Client: A tyrosine on a strand of my target, an iron-binding protein, lies beneath two helices of my 80-residue minibinder.

The target is: MPYSKEVNDRFYGVLNNPQEFSVGRFDPKDPDVATGMTGAPACGDVMKLQLKLDIDERIIDVKFKTYGCGSAIASSTMFVDMLKGKTIEEAKQIKDRDIAEALQLPPIKLHCSVLAEDSIKKAIENWEEKSEHRKHNQYDSSNDEVGQIT

The starting binder is: PSREEKIEEAIKAIERLIKNTKDEDKKFAYEAMLVIFKRLAKEGEITEDTKDDLRIMLEAIKGLEDLPDSVKNLMIILLQ

A model of the two together, with the target as the first chain:
Amino acid sequence: MPYSKEVNDRFYGVLNNPQEFSVGRFDPKDPDVATGMTGAPACGDVMKLQLKLDIDERIIDVKFKTYGCGSAIASSTMFVDMLKGKTIEEAKQIKDRDIAEALQLPPIKLHCSVLAEDSIKKAIENWEEKSEHRKHNQYDSSNDEVGQIT
Amino acid sequence: PSREEKIEEAIKAIERLIKNTKDEDKKFAYEAMLVIFKRLAKEGEITEDTKDDLRIMLEAIKGLEDLPDSVKNLMIILLQ
Repeated sequence: MPYSKEVNDRFYGVLNNPQEFSVGRFDPKDPDVATGMTGAPACGDVMKLQLKLDIDERIIDVKFKTYGCGSAIASSTMFVDMLKGKTIEEAKQIKDRDIAEALQLPPIKLHCSVLAEDSIKKAIENWEEKSEHRKHNQYDSSNDEVGQIT
Repeated sequence: PSREEKIEEAIKAIERLIKNTKDEDKKFAYEAMLVIFKRLAKEGEITEDTKDDLRIMLEAIKGLEDLPDSVKNLMIILLQ
């Protein structure tokens, strides 16, 4: 069964021009990077999502790696497009249905858009943990550079 | 066989899978895998970015029954 045109375009776009589709990585120890990773064991799809955030909690850059079916990679690319420029609070409102509709995913592939939504939830949890550590460390007058080494 | 020979053998095995696979989902997985292995062949020493790709790929390939064990085992060895 062939993929839709949008899925095919995104799938081969990732293969041929991965950096243009935000495929890559940030240093997970960077205090401004939030990382989330989720899998769909029944399908073997895995997504790792990384958000680079500014002081206003706005997503200024996104990198991801997804391996699995073409619908999973297309969902990841669509989700990344939706995330850029949003705040954390806005990102929480993006639903798997928005991704699935934009890509015209058949019912058997709907879990691919859920994978993307779950990855953002994990990234937000990571960000909240880092934000709590950052606030705690603000009262220490020393500059702690340990988290900047890769 | 040397590490370089194992990588080259893996590349050829993946290329055969891409050519013979009718399932579009599997074909994408093999094509992405091929890109990583060709990058690995050029690197001399494996980079952290390539290790990151291999870790994620190993999680994703649990459903790829057609992948030769030799390719899967090479990925595991490279992560050691």

Consultant: That is target Tyr67, approached by binder helices 2 and 3. Every structure and binding effect we discuss comes from computation, not measurement. Each mutant is compared with the parent sequence, the best design so far.

Client: What happens with E24Q, F28D and I36L in helix 2, plus D52H in helix 3?

Consultant: Predicted affinity decreases, and no reliable pose emerges. In the parent sequence, binder Phe28 lies against target Phe11, Leu15 and Ile73, while binder Asp52 pairs with positive charges. Disrupting either could hurt, but the four changes cannot be separated.

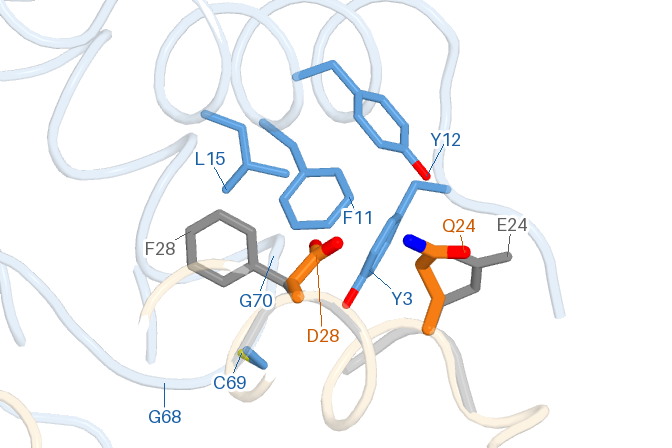
F28D and E24Q, overlaid on the earlier pose near target Tyr3, Phe11 and Leu15, with old side chains gray, new ones orange and target residues blue. Each close-up shows one of several predicted models, with close polar atoms joined by dashes; the text goes by what most predictions agree on, which may be fewer bonds.

Client: And D52I alone?

Consultant: Computed binding goes down, with no dependable pose. Binder Asp52 forms salt bridges with target Arg25, Lys48 and Lys65, a positive cluster that probably needs the countercharge isoleucine lacks.

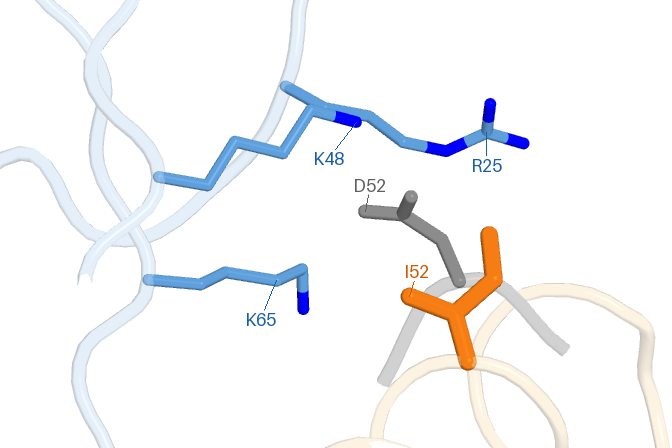
D52I beside target Arg25, Lys48 and Lys65.

Client: What about D49W, a turn earlier?

Consultant: It is predicted to be harmful, leaving the binder's placement uncertain. Binder Asp49 touches target Arg25 and forms a salt bridge with Lys65. Either the lost charge or tryptophan's bulk could be responsible.

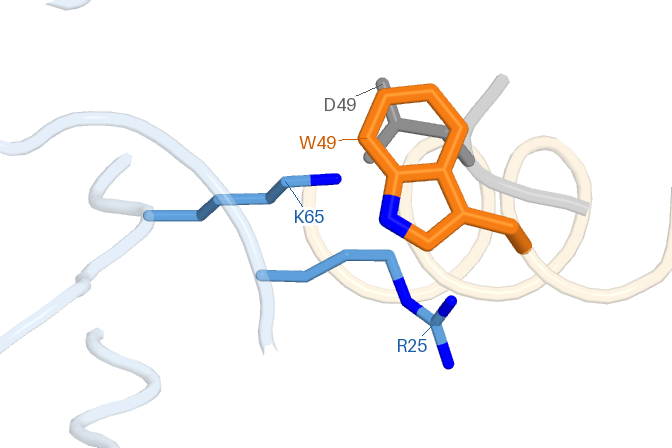
D49W, overlaid on the earlier pose near target Arg25 and Lys65.

Client: How does E31F in helix 2 fare?

Consultant: Predicted affinity decreases. Binder Glu31 rests against target Leu15, seemingly a reasonable neighbor for phenylalanine, yet the mutant has no convincing pose. The contacts don't explain why.

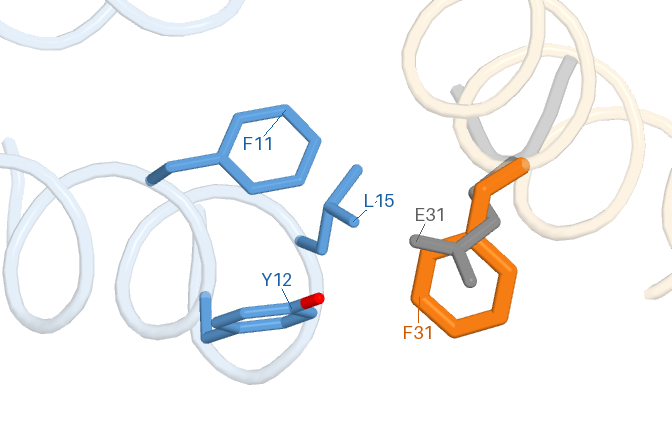
E31F near target Phe11, Tyr12 and Leu15.

Client: And next door, A32Q?

Consultant: Computed binding goes up. Binder Ala32 touches only target Tyr67; glutamine keeps that contact, reaches Ile73 and hydrogen-bonds to the backbone of Thr66 and Gly68. Its length and polar tip apparently suit this exposed backbone. A32Q joins the parent sequence.

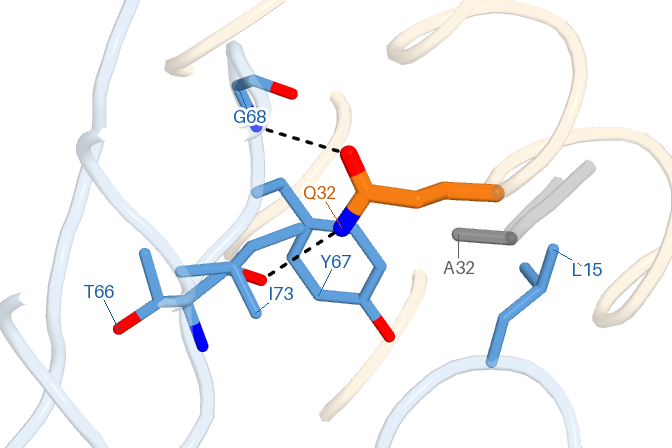
A32Q with target Thr66, Tyr67, Gly68 and Ile73.

Client: What does E59D do in helix 3?

Consultant: Predicted affinity is essentially unchanged. Both acids lie against target Met37 and Val46, so glutamate's extra length seems unimportant. The parent sequence keeps Glu59.

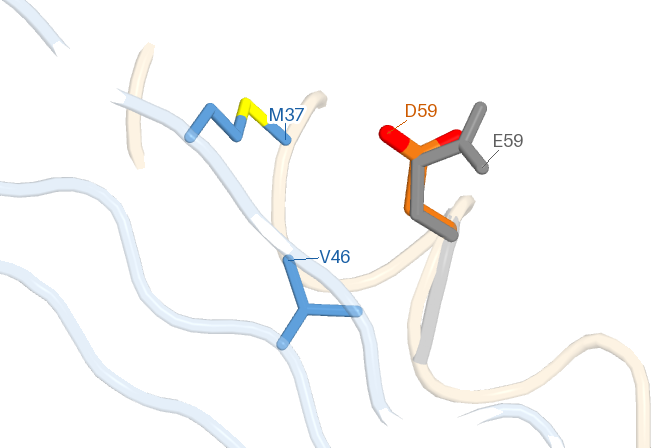
E59D beside target Met37 and Val46.

Client: What about A29R in helix 2?

Consultant: Predicted affinity increases. Binder Ala29 only grazes target Gly68. Arginine extends along target Tyr67, Gly68 and Cys69, hydrogen-bonds to the backbone of Cys43 and Gly44, and forms a salt bridge with Asp45. Its positive tip probably suits both the acid and the backbone oxygens. This change is kept.

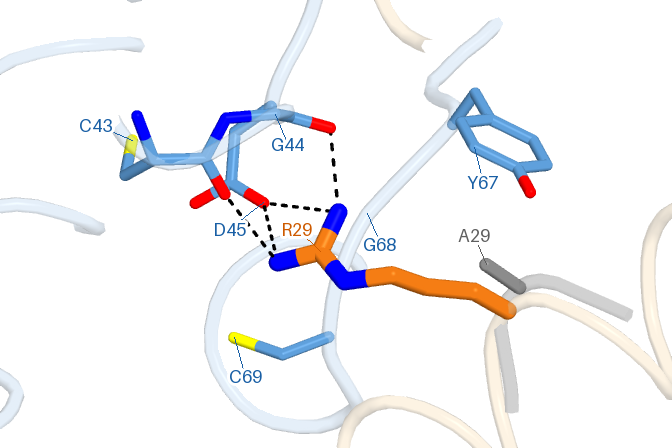
A29R among target Cys43, Gly44, Asp45 and Tyr67.

Client: And F28Q with A60G, one in each contacting helix?

Consultant: Together they are predicted to be helpful. Binder Phe28 sits against target Tyr3, Phe11, Tyr12 and Gly70. Glutamine still touches Tyr3 and Phe11, adding hydrogen bonds to Tyr3 and the Gly70 backbone. Binder Gly60 largely gives up alanine's packing against target Gly44, Val46 and Tyr67. The new bonds or the extra room may help, but neither change is isolated. Both carry forward.

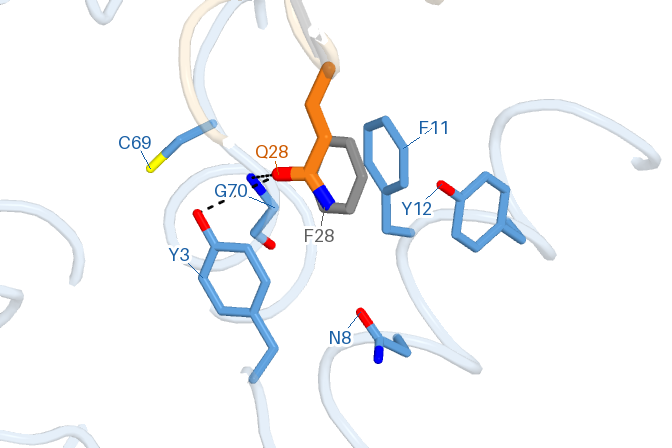
F28Q near target Tyr3, Phe11, Tyr12 and Gly70.

Client: How about K6R, I56V, L67V and V71I together?

Consultant: Computed binding goes up, and all four enter the parent sequence. In helix 3, Val56 retains isoleucine's contacts with target Val46, Lys65 and Tyr67 and adds Thr66, perhaps fitting the strand more closely. The others, in helix 1, a loop and helix 4, make no lasting target contact, though they could contribute indirectly.

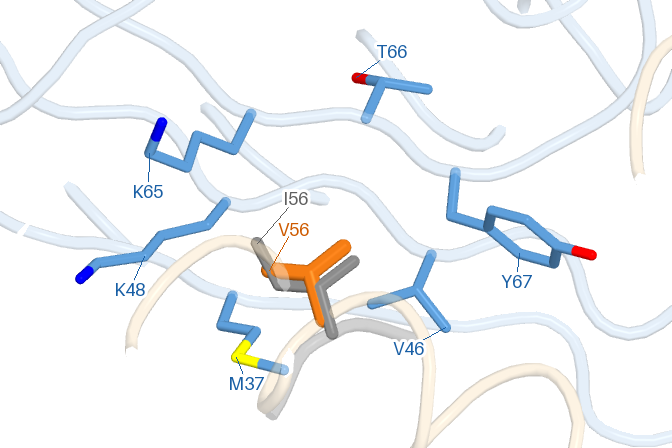
I56V against target Val46, Lys65, Thr66 and Tyr67.

Client: What comes of Q28R with V56Y?

Consultant: Predicted affinity decreases sharply. Binder Arg28 hydrogen-bonds to target Asn8 and Tyr12 instead of Tyr3 and Gly70. Binder Tyr56 reaches target Met37 but loses Thr66 and Tyr67. Either larger side chain may spoil the fit.

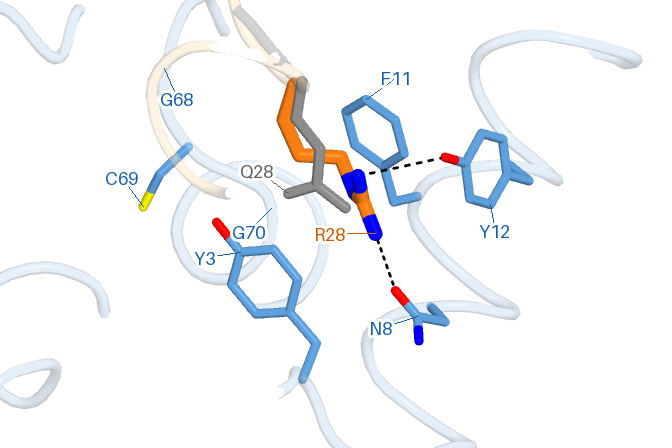
Q28R near target Tyr3, Asn8, Tyr12 and Gly70.

Client: And Q32R, D49K, D52E and E59F?

Consultant: This mutant is predicted to be very harmful. Binder Arg32 loses glutamine's hydrogen bond to target Gly68, and binder Lys49 replaces a salt bridge to target Lys65 with a like charge. Binder Glu52 keeps the bridge to target Lys48 but not Arg25, while binder Phe59 adds contact with target Thr38. The polar losses plausibly add up, though their shares are unknown.

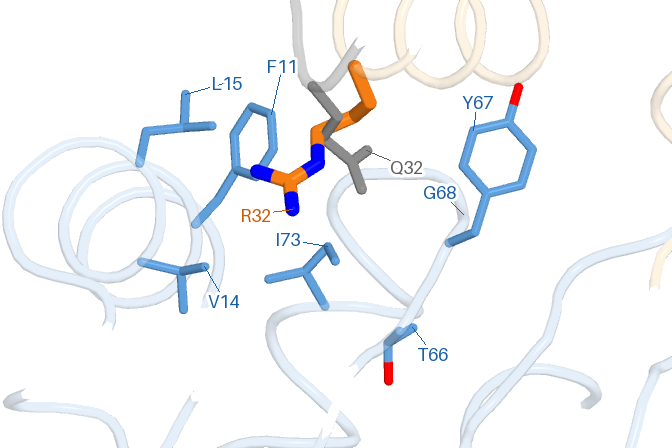
Q32R beside target Leu15, Tyr67, Gly68 and Ile73.

Client: What about K72E in helix 4?

Consultant: It is predicted to be harmless, with no gain either. Neither side chain holds a contact with the target, which probably explains why charge reversal is tolerated. Binder Lys72 stays.

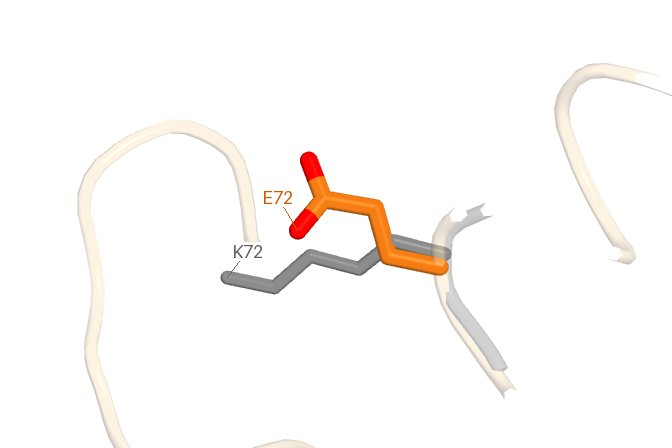
K72E, with no target residue near enough to draw.

Client: How does R29F compare?

Consultant: Computed binding goes down. Phenylalanine still lies against target Tyr67 and Gly68, but the Asp45 salt bridge and the hydrogen bonds to Cys43 and Tyr67 disappear. Packing alone seems a poor substitute.

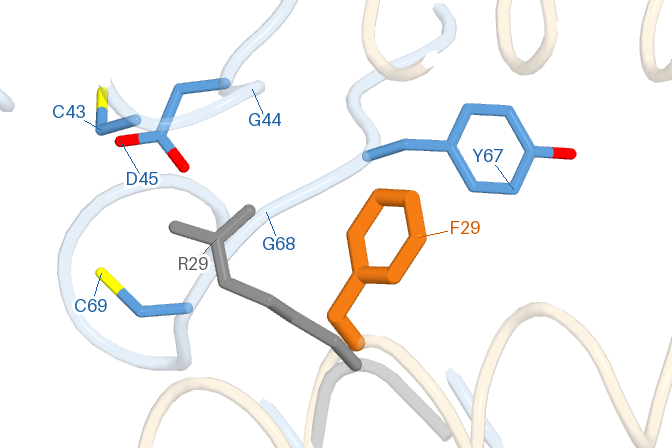
R29F near target Cys43, Asp45, Tyr67 and Gly68.

Client: And G60M?

Consultant: Predicted affinity decreases. Where glycine only brushes the surface, methionine presses against target Tyr67 and Gly68. Meanwhile binder Arg29 loses its hold on that tyrosine, and binder Gln28 loses its hydrogen bond to target Tyr3. The added bulk may displace more useful interactions.

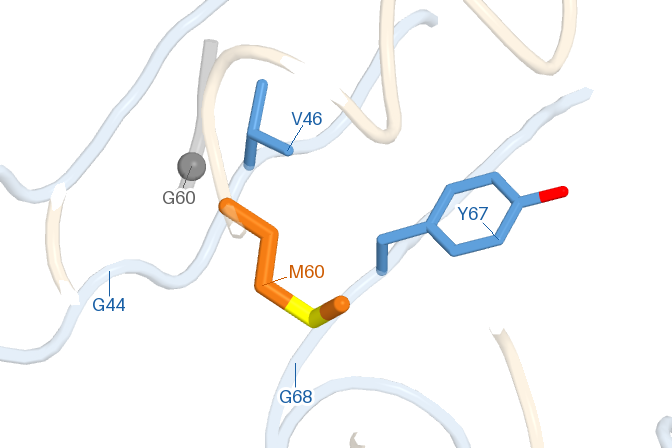
G60M with target Gly44, Val46, Tyr67 and Gly68.

Client: What happens with R29T, E48Q, D52K and L64V?

Consultant: Computed binding goes down steeply, and no trustworthy pose remains. Threonine lacks the reach and charge that binder Arg29 offers target Asp45, and binder Lys52 would face the positive target Arg25 and Lys48. Both are plausible causes, but replacing binder Glu48, beside target Arg25, or the binder's loop residue Leu64 may also matter.

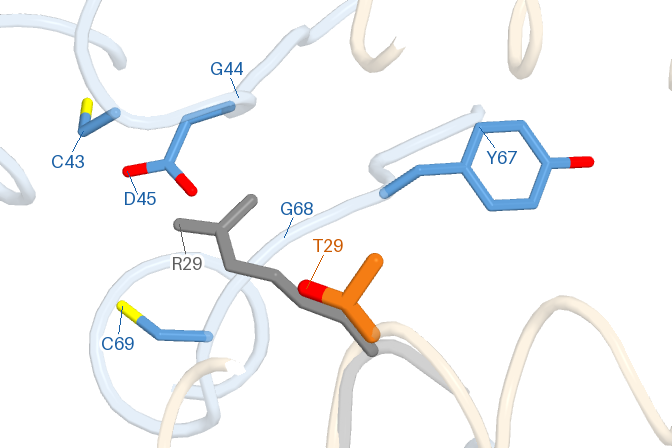
R29T near target Cys43, Asp45 and Tyr67.

Client: And R29V, Q32A, E48Y and P68E?

Consultant: The combination is predicted to be harmful, and the binder shifts position. Its Val29 touches only target Gly44 and its Ala32 only target Tyr67, so both positions lose their polar bonds. Binder Tyr48 scarcely reaches target Arg25, and binder Glu68, in a loop, makes no stable contact. The missing bonds are a likely cause, though no change is isolated.

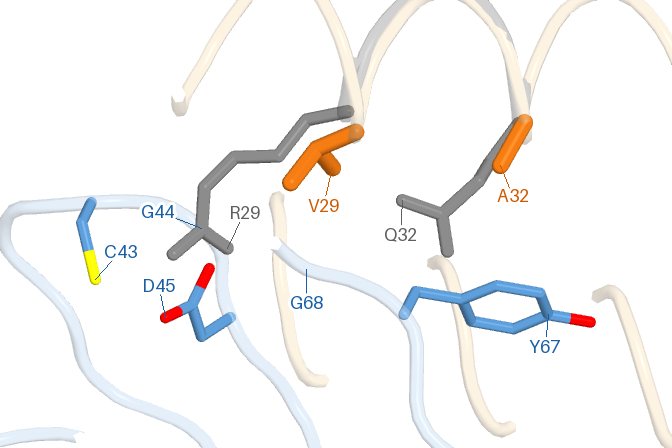
R29V and Q32A near target Gly44, Asp45 and Tyr67, with the old binder overlaid on the new pose.

Client: Which design comes out best overall?

Consultant: The one carrying K6R, F28Q, A29R, A32Q, I56V, A60G, L67V and V71I. Its predicted binding is far better than the starting binder's, and its interface is modelled with confidence.

Its sequence is: PSREERIEEAIKAIERLIKNTKDEDKKQRYEQMLVIFKRLAKEGEITEDTKDDLRVMLEGIKGLEDVPDSIKNLMIILLQ

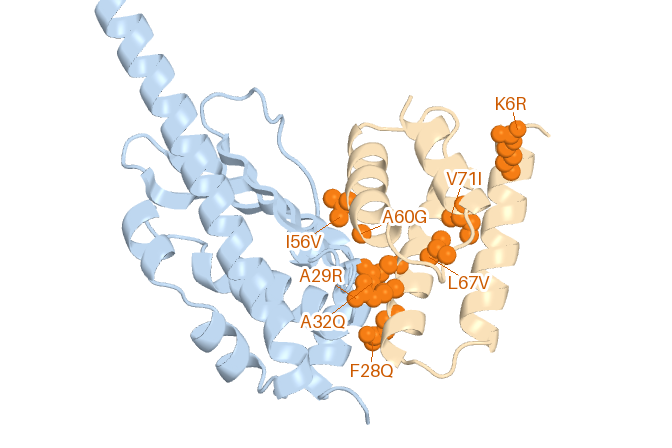
The final complex, with the target pale blue, the binder pale orange and side chains that differ from the start as orange spheres.

Client: So what does this target want from a binder?

Consultant: On helix 2, the predictions favor long polar side chains that reach the target's backbone: Arg29 for target Cys43 and the neighboring Asp45 charge, and Gln32 for target Gly68. Each is supported by a single change. Binder Gln28, bonding to target Tyr3 and Gly70, is supported only together with Gly60.

On helix 3, they favor aspartates at 49 and 52, facing target Arg25, Lys48 and Lys65. A compact hydrophobic residue at binder position 56 and a tiny one at 60 appear to suit the surface around target Val46 and Tyr67.

They disfavor removing or reversing those acidic charges, placing phenylalanine at binder position 29 or 31, and crowding target Tyr67 with bulk at binder position 60.